# Side-chain swaps in a minibinder against a DUF433 domain-containing protein

Target, a DUF433 domain-containing protein: MKNKNPIWEDRIVTDPLILAGKPTIKGTRISVELIMELLDGGRSEADIIRRYSHITLKDIQACREYAATGVKLSNVTWADIDAIMDGKR

Starting binder: SIQRRIEAAEALVRRAADPAVPSATLRREHDELMRENADVLTAQERRTFSRAMSHFLSKKESPEATSAELLRSFLLVEKAAILLIEKLRALQ

The two are predicted to dock like this:
């Protein structure tokens, strides 16, 4: 049985007033997309925290887990929900 | 009232995010929410919401589900609730 306490639930927000609704780290204007691009480009978590001093390791872990879902929440319609469950998105 | 329905949809999402809330409780509250909003959501939309809830509960009860799969399924429930809330707010 895996641990079901989602790390991101209090750390990643979508707010239409912040970066047009892109997922961001709560209390910042730093997007999940930016964090994932830095990690994919080879930056360590320590380097990211050093550059963005209000971000913690748990915030970066939340970004990783959010990205692993593959769900893009902005502009999702009822039909998109069905398609995602069908494996078509 | 419209506001009460909005609060009920928000509460469903909050309780779905709580690992201590039993699946039977979530299913009962979901079914009530669908019945109470049959005048706002089409039958197809209610079927999609119910499908998302069942999908999430299946992952919640599965010992084989990864945390990413559980989270993904929860996000679909959350989005369905947001779509309902948007329709309700348009009626205020």
């Amino acid at each position: 049985m895996k641990n079901k306490n989602p790390i991101w639930e209090d750390r990643i927000v979508t707010d239409p007033l912040i970066l047009a609704g892109k997922p961001t780290i709560k209390g910042t204007r730093i997007s999940v997309e930016l964090i994932m691009e830095l990690l994919d480009g080879g930056r360590s978590e320590a380097d990211i925290i050093r550059r963005y001093s209000h971000i913690t390791l748990k915030d970066i872990q939340a970004c990783r887990e959010y990205a692993a879902t593959g769900v893009k929440l902005s502009n999702v319609t009822w039909a998109d929900i069905d398609a995602i469950m069908d494996g078509k998105r | 009232s419209i506001q009460r329905r909005i609060e009920a949809a928000e509460a469903l999402v909050r309780r779905a995010a709580d690992p201590a809330v039993p699946s039977a409780t979530l299913r009962r509250e979901h079914d009530e929410l669908m019945r109470e909003n049959a005048d706002v959501l089409t039958a197809q939309e209610r079927r999609t919401f119910s499908r998302a809830m069942s999908h999430f509960l299946s992952k919640k009860e599965s010992p084989e589900a990864t945390s990413a799969e559980l989270l993904r399924s929860f996000l679909l429930v959350e989005k369905a609730a947001i779509l309902l809330i948007e329709k309700l707010r348009a009626l205020q």

All structures and binding changes described here were predicted by a computational model rather than observed in experiments.

## Glutamate 7 to aspartate and arginine 72 to glutamine

In the starting binder, the first reference, Glu7 in helix 1 had no lasting target contact. Arg72 in helix 4 lay against target Thr69 and Val71 and hydrogen-bonded to the Ile84 backbone.

The mutant was a far better predicted binder and became the reference. Asp7 formed a salt bridge with target Arg43, while Gln72 rested on target Leu19 and hydrogen-bonded to its backbone. Binder Glu10 and Arg14 also reached target Tyr52 and Arg51, respectively. These new partners suggested a repositioned binder, although neither swap could be credited alone.

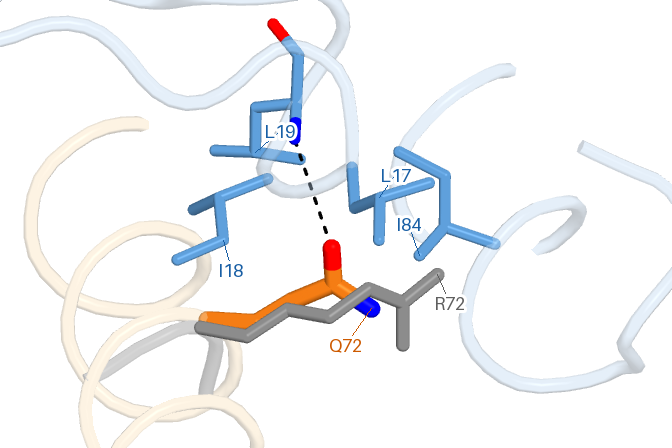
Arginine 72 to glutamine with target Leu17, Ile18, Leu19 and Ile84, the old binder superposed on the new pose (old side chain gray, new orange, target residues blue). Here and below, any dashes link polar atoms that lie close in one sampled model; the text counts only contacts that most of the models share.

## Leucine 71 to tyrosine and leucine 75 to proline

Both leucines sat in helix 4, Leu71 touching target Ile18 and Arg29, and Leu75 touching target Leu19 and Thr24.

Predicted affinity was higher, and this mutant became the reference. Tyr71, Pro75 and Gln72 all met target Ile18, and Pro75 also met Leu19, although Gln72 lost its backbone hydrogen bond. Proline usually strains a helix, but the rings may together have fitted this hydrophobic target loop well.

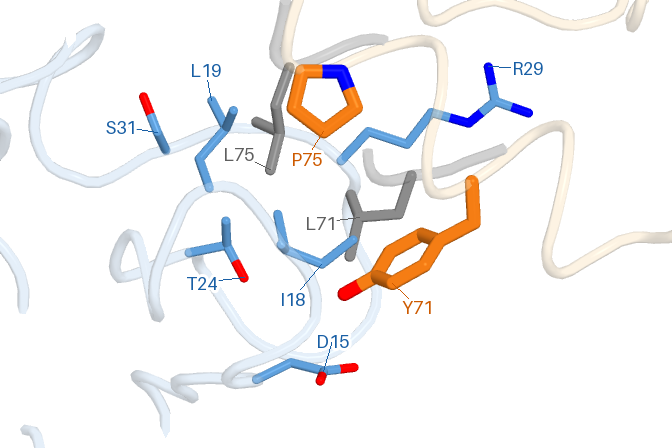
Leucine 71 to tyrosine and leucine 75 to proline, with target Ile18, Leu19, Thr24 and Arg29.

## Glutamate 10 to aspartate and arginine 89 to lysine

Glu10 in helix 1 touched target Leu38, paired with Arg43 and hydrogen-bonded to Tyr52. Arg89 in helix 4 paired with target Glu37, hydrogen-bonded to the Asp40 backbone and lay against Gly41.

The swaps were computed to be strongly unfavorable and were discarded. Neither new residue held a stable contact. Both charges were preserved, so reach and hydrogen-bond geometry probably mattered.

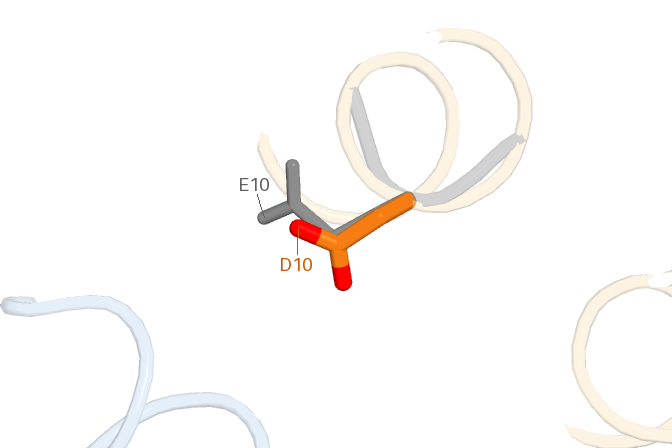
Glutamate 10 to aspartate, the old binder superposed on the new pose, with no target residue near enough to draw.

## Glutamate 10 to lysine, phenylalanine 49 to tyrosine and leucine 83 to lysine

Glu10 engaged target Arg43 and Tyr52. Phe49 in helix 3 and Leu83 in helix 4 both lay against target Trp78, with Leu83 also touching Thr77.

This mutant greatly underperformed in silico, gave no reliable binding pose and was dropped. Lys10 would have faced a like charge, and the other swaps added polarity to a hydrophobic cluster, any of which could have contributed.

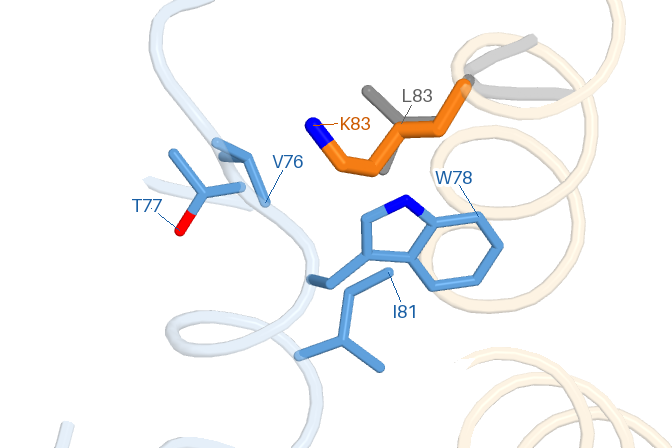
Leucine 83 to lysine, superposed on the reference pose, with target Val76, Thr77, Trp78 and Ile81.

## Arginine 14 to glutamate, alanine 17 to glutamine and arginine 51 to leucine

In helix 1, Arg14 lay against target Tyr52 and the like-charged Arg51, while Ala17 grazed target Arg29 and Ile30. The binder's own Arg51, in helix 3, paired with target Asp82 and Asp86 and touched Met85.

The mutant was a poorer predicted binder and was not kept. Glu14 gained a salt bridge to target Arg51, and Gln17 reached target Ile30 and Tyr52. However, Leu51 only brushed target Met85, and binder Glu10 lost Tyr52. Losing the bridges to the aspartates may have outweighed the gains.

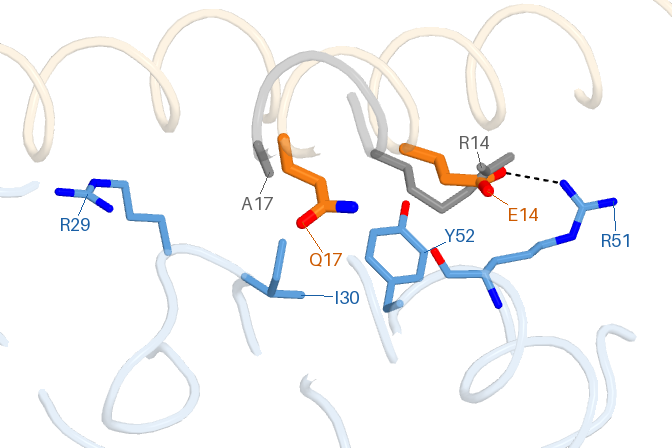
Arginine 14 to glutamate and alanine 17 to glutamine, with target Arg29, Ile30, Arg51 and Tyr52.

## Leucine 41 to alanine and lysine 79 to arginine

Leu41, in a binder loop, touched target Trp78. Lys79 in helix 4 paired with target Glu33, hydrogen-bonded to Ser74 and the Val76 backbone, and lay against Ile81.

The swaps were expected to hurt, and the reference stood. Ala41 no longer reached the tryptophan, and Arg79 kept the salt bridge but lost the hydrogen bond to Ser74. Either loss could have been responsible.

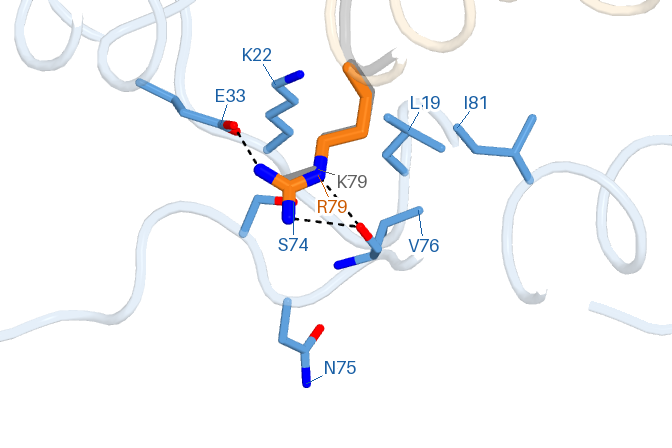
Lysine 79 to arginine, with target Glu33, Ser74, Val76 and Ile81.

## Arginine 51 to methionine and glutamate 78 to leucine

Binder Arg51 bridged target Asp82 and Asp86. Glu78 in helix 4 paired with target Lys22, hydrogen-bonded to the side chain and backbone of Ser31, and touched Leu34.

Predicted affinity was much lower, and the mutant was rejected. No dependable pose emerged, plausibly because nonpolar side chains could not satisfy the charged partners at either site.

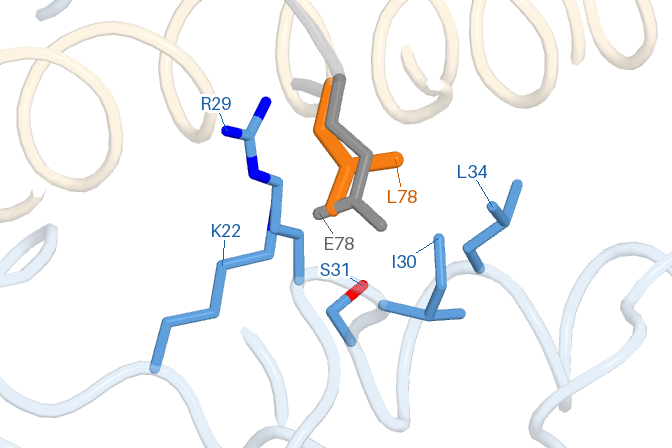
Glutamate 78 to leucine, superposed on the reference pose, with target Lys22, Ser31 and Leu34.

## Phenylalanine 56 to methionine, lysine 79 to proline and lysine 87 to methionine

Phe56 in helix 3 and Lys87 in helix 4 only grazed target Arg29 and Trp78, respectively. Lys79 engaged target Glu33, Ser74 and Val76.

The combination was computed to be highly unfavorable and was set aside without a credible pose. Pro79 was the likeliest cause, since it removed the lysine's polar bonds and could have distorted helix 4.

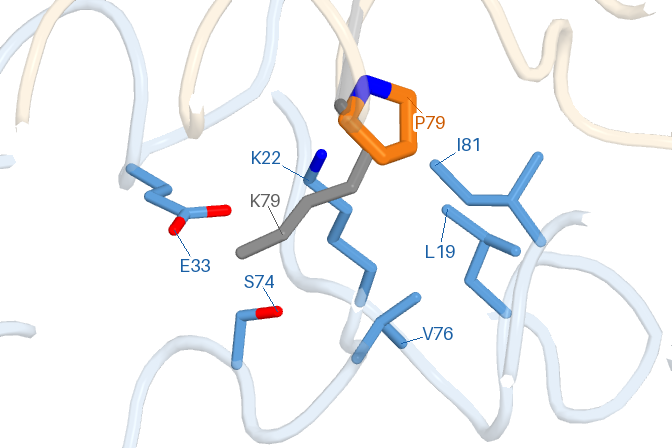
Lysine 79 to proline, superposed on the reference pose, with target Glu33, Ser74, Val76 and Ile81.

## Aspartate 7 to alanine, arginine 14 to glycine and alanine 16 to valine

All three sat in helix 1. Asp7 paired with target Arg43, Arg14 touched target Arg51 and Tyr52, and Ala16 brushed target Arg29.

This much poorer predicted binder was not retained. Ala7 lost the salt bridge, Gly14 made only a backbone hydrogen bond to target Tyr52, and Val16 remained peripheral. Binder Glu10 also lost Tyr52, suggesting that the polar anchoring of helix 1 had loosened despite some new packing.

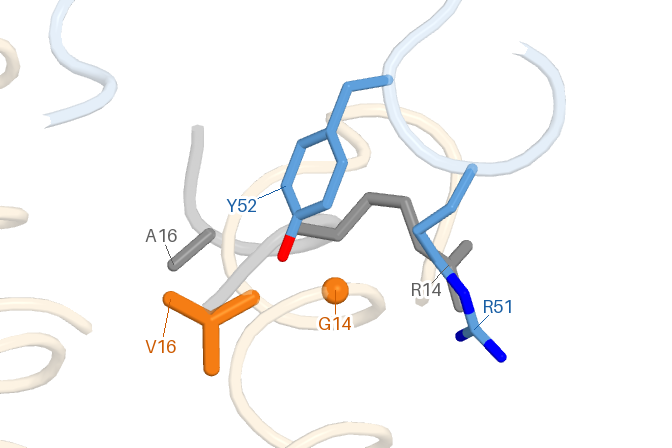
Arginine 14 to glycine and alanine 16 to valine, with target Arg51 and Tyr52.

## Glutamate 45 to phenylalanine and alanine 80 to glycine

Glu45 in helix 3 and Ala80 in helix 4 both lay against target Trp78, to which Glu45 also hydrogen-bonded.

The pair was expected to hurt considerably and was dropped. Phe45 touched the tryptophan without a hydrogen bond, and Gly80 scarcely reached it. Binder Leu41 also lost Trp78, while Ala52 and Leu76 lost target Met85, consistent with a loosened hydrophobic cluster.

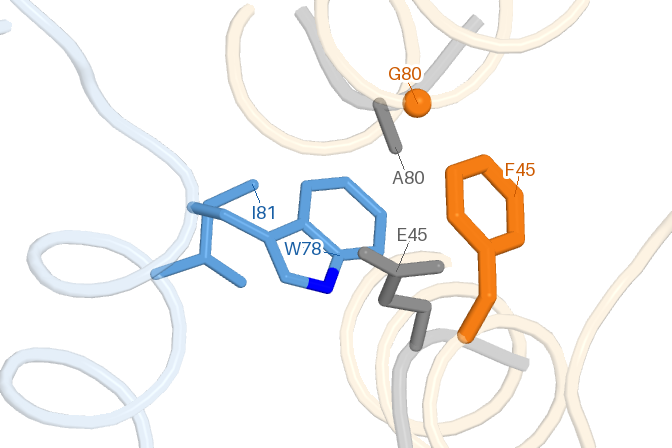
Glutamate 45 to phenylalanine and alanine 80 to glycine, with target Trp78 and Ile81.

## Glutamate 45 to tyrosine and phenylalanine 56 to tyrosine

Glu45 hydrogen-bonded to target Trp78, whereas Phe56 made only glancing contact with target Arg29.

The mutant underperformed the reference in silico by a wide margin and was discarded. Tyr56 remained marginal, and Tyr45 touched Trp78 but formed no hydrogen bond. An aromatic ring apparently could not replace a carboxylate beside the indole NH.

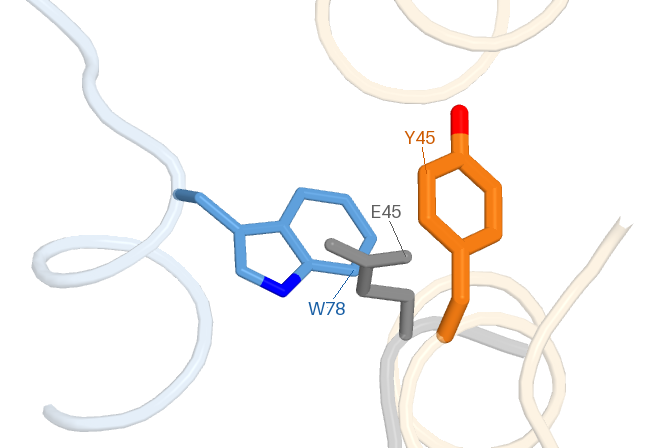
Glutamate 45 to tyrosine, with target Trp78.

## Glutamate 45 to threonine and glutamate 78 to arginine

Glu45 bonded to target Trp78, and binder Glu78 to target Lys22 and Ser31.

With far lower predicted affinity and no reliable pose, this mutant was not kept. Threonine was probably too short to replace Glu45, and Arg78 would have brought a positive charge up to target Lys22.

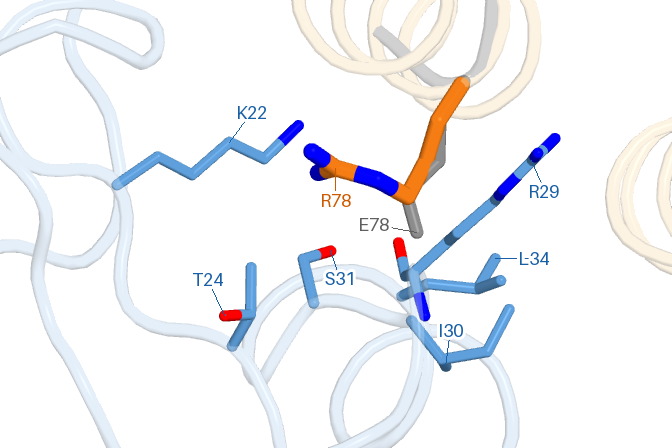
Glutamate 78 to arginine, superposed on the reference pose, with target Lys22, Ser31 and Leu34.

## Phenylalanine 74 to leucine and glutamate 78 to lysine

In helix 4, Phe74 lay against target Arg29, and Glu78 paired with target Lys22.

These swaps were computed to be very unfavorable, and the reference was unchanged. The binder could not be placed with confidence, as with the earlier swaps of Glu78. That pattern implicated the lost carboxylate, although removing the ring beside Arg29 may also have mattered.

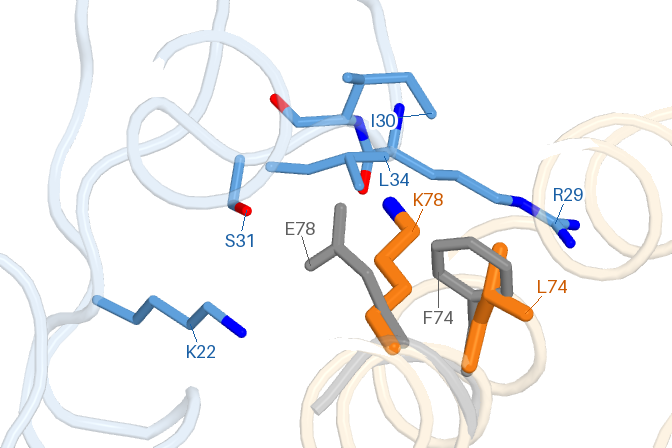
Phenylalanine 74 to leucine and glutamate 78 to lysine, with target Lys22, Arg29 and Ser31.

## Proline 75 to isoleucine and arginine 89 to leucine

Pro75 rested on target Ile18 and Leu19, and Arg89 bonded to target Glu37 and the Asp40 backbone.

The mutant was a much poorer predicted binder and was rejected. Ile75 touched target Leu19 and Ala20 but not Ile18, and Leu89 only skimmed target Glu37 and Gly41. Binder Gln72 also lost Ile18, and Glu78 its hydrogen bond to the target Ser31 backbone, so helix 4 may have been unseated.

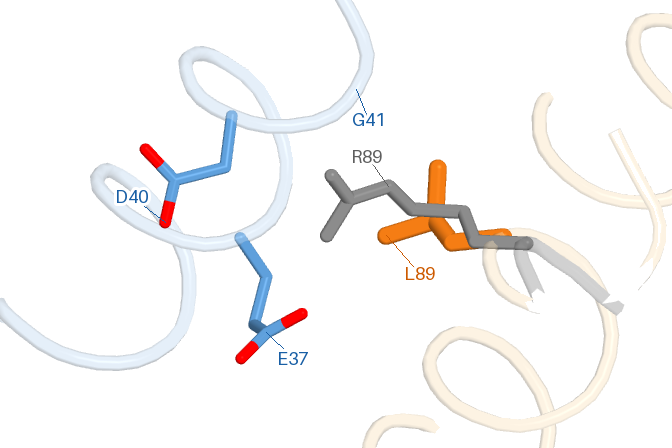
Arginine 89 to leucine, with target Glu37, Asp40 and Gly41.

## Tyrosine 71 to isoleucine and arginine 89 to leucine

Tyr71 lay against target Ile18, while Arg89 engaged target Glu37, Asp40 and Gly41.

Predicted affinity was far below that of the reference, which was retained. Ile71 merely brushed target Leu17 and Ile18, and Leu89 touched only Gly41. The result was consistent with the acidic patch preferring arginine, though thinner packing at position 71 could have shared the cost.

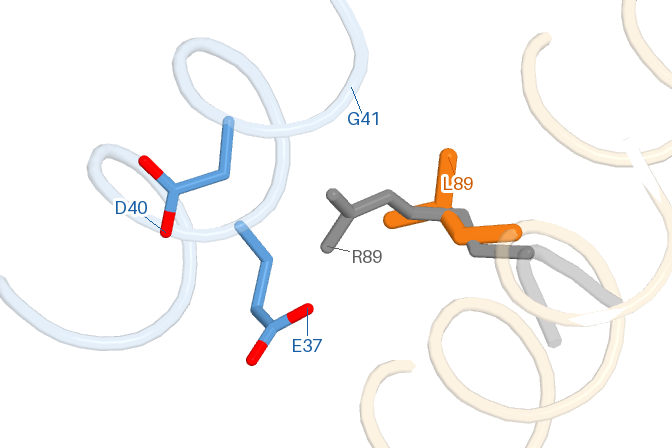
Arginine 89 to leucine, with target Glu37, Asp40 and Gly41.

## Phenylalanine 74 to glutamate and leucine 76 to isoleucine

Phe74 touched target Arg29, and Leu76, also in helix 4, lay against target Ile81, Ile84 and Met85.

The swaps were expected to hurt substantially and were not adopted. Glu74 formed a salt bridge with Arg29, but Ile76 lost Ile81. Binder Tyr71 and Gln72 also lost target Ile18, and Ala52 lost Met85. The new charge pair apparently did not repay the lost packing.

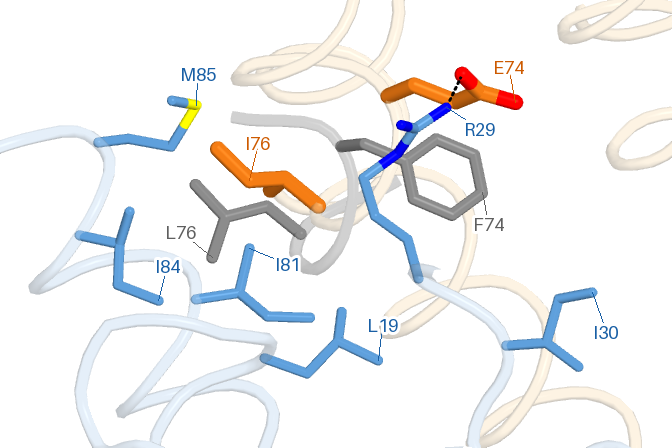
Phenylalanine 74 to glutamate and leucine 76 to isoleucine, with target Arg29, Ile81, Ile84 and Met85.

## Leucine 41 to asparagine and glutamine 44 to leucine

Leu41 touched target Trp78, and Gln44 in helix 3 grazed target Asp82.

The mutant severely underperformed in silico, yielded no trustworthy pose and was dropped. Asparagine, like alanine earlier, probably offered the tryptophan too little hydrophobic surface, although the old contacts did not fully explain so large an effect.

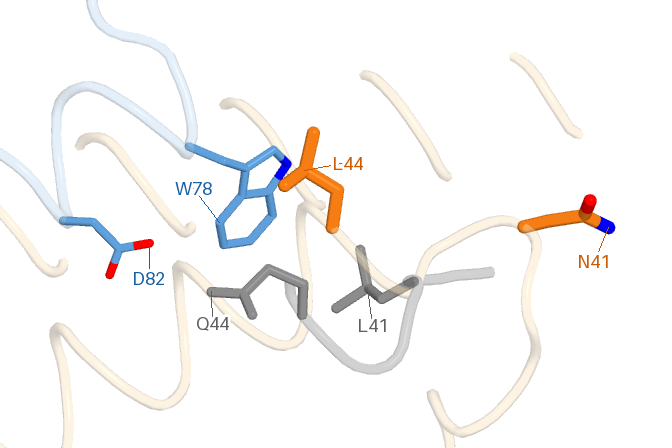
Leucine 41 to asparagine and glutamine 44 to leucine, superposed on the reference pose, with target Trp78 and Asp82.

## Alanine 16 to lysine, glutamate 45 to lysine and lysine 87 to valine

Ala16 and Lys87 lightly touched target Arg29 and Trp78, respectively, while Glu45 hydrogen-bonded to Trp78.

The set was computed to be strongly unfavorable and was discarded, again without a reliable pose. Lys45 could not have accepted the indole's hydrogen bond, and Lys16 might have been repelled by Arg29.

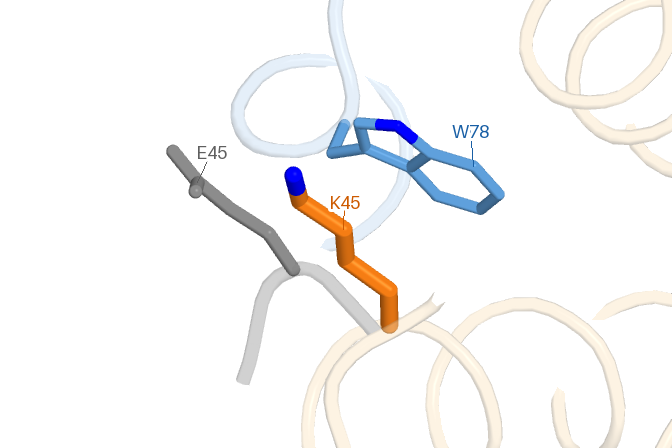
Glutamate 45 to lysine, with target Trp78.

## Leucine 83 to phenylalanine, leucine 84 to valine and glutamate 86 to glutamine

In helix 4, Leu83 lay against target Thr77 and Trp78, Leu84 grazed Trp78, and Glu86 sat near the like-charged target Glu33 and Glu37.

This mutant outperformed the reference in silico and replaced it. Phe83 kept the leucine's partners and added target Ile81, Val84 had no lasting contact, and Gln86 hydrogen-bonded to target Glu37. Fuller packing and relief of charge repulsion were both plausible reasons.

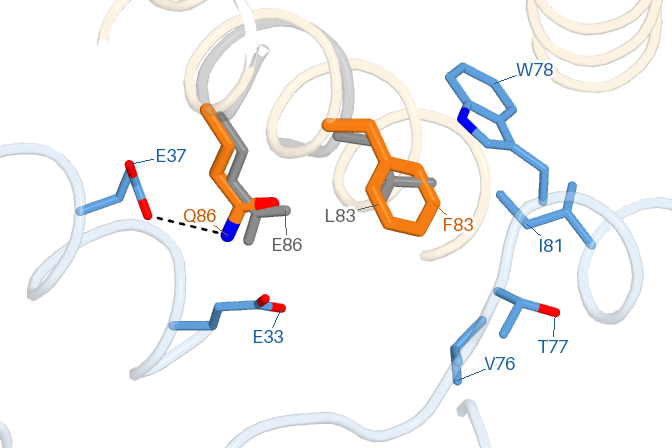
Leucine 83 to phenylalanine and glutamate 86 to glutamine, with target Glu33, Glu37, Thr77, Trp78 and Ile81.

## The final design

That last mutant was the best overall, a far better predicted binder than the start, with a confidently modelled interface. It carried Asp7, Tyr71, Gln72, Pro75, Phe83, Val84 and Gln86.

Final binder: SIQRRIDAAEALVRRAADPAVPSATLRREHDELMRENADVLTAQERRTFSRAMSHFLSKKESPEATSAELYQSFPLVEKAAIFVIQKLRALQ

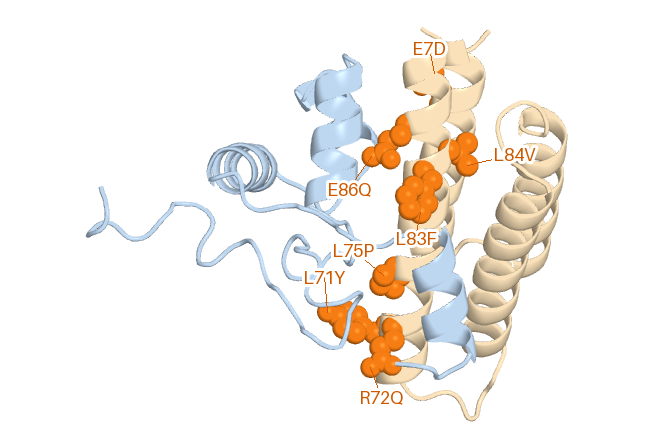
The final complex, with the target pale blue, the binder pale orange and side chains differing from the start as orange spheres.

## What the predictions favored against this target

No swap was tested alone, so these preferences were inferences. The predictions favored hydrophobic cover for target Trp78, Ile81, Ile84 and Met85, supplied by binder Leu41, Phe49, Ala52, Leu76, Ala80 and Phe83, with Glu45 hydrogen-bonding to the tryptophan. They also favored binder Tyr71, Gln72 and Pro75 at the target's Ile18 and Leu19 loop, and Phe74 against target Arg29.

Matched charges surrounded this packing. Binder Asp7 and Glu10 met target Arg43, and binder Glu78 met target Lys22 and Ser31. Binder Arg51 faced target Asp82 and Asp86, Lys79 faced target Glu33, and Arg89 and the neutral Gln86 faced target Glu37.

The predictions argued against removing or reversing these charges, replacing Glu45, shrinking the side chains around target Trp78, and trading packing for a new salt bridge. Even swaps that preserved charge at binder positions 10, 79 and 89 appeared only in poorer predicted binders.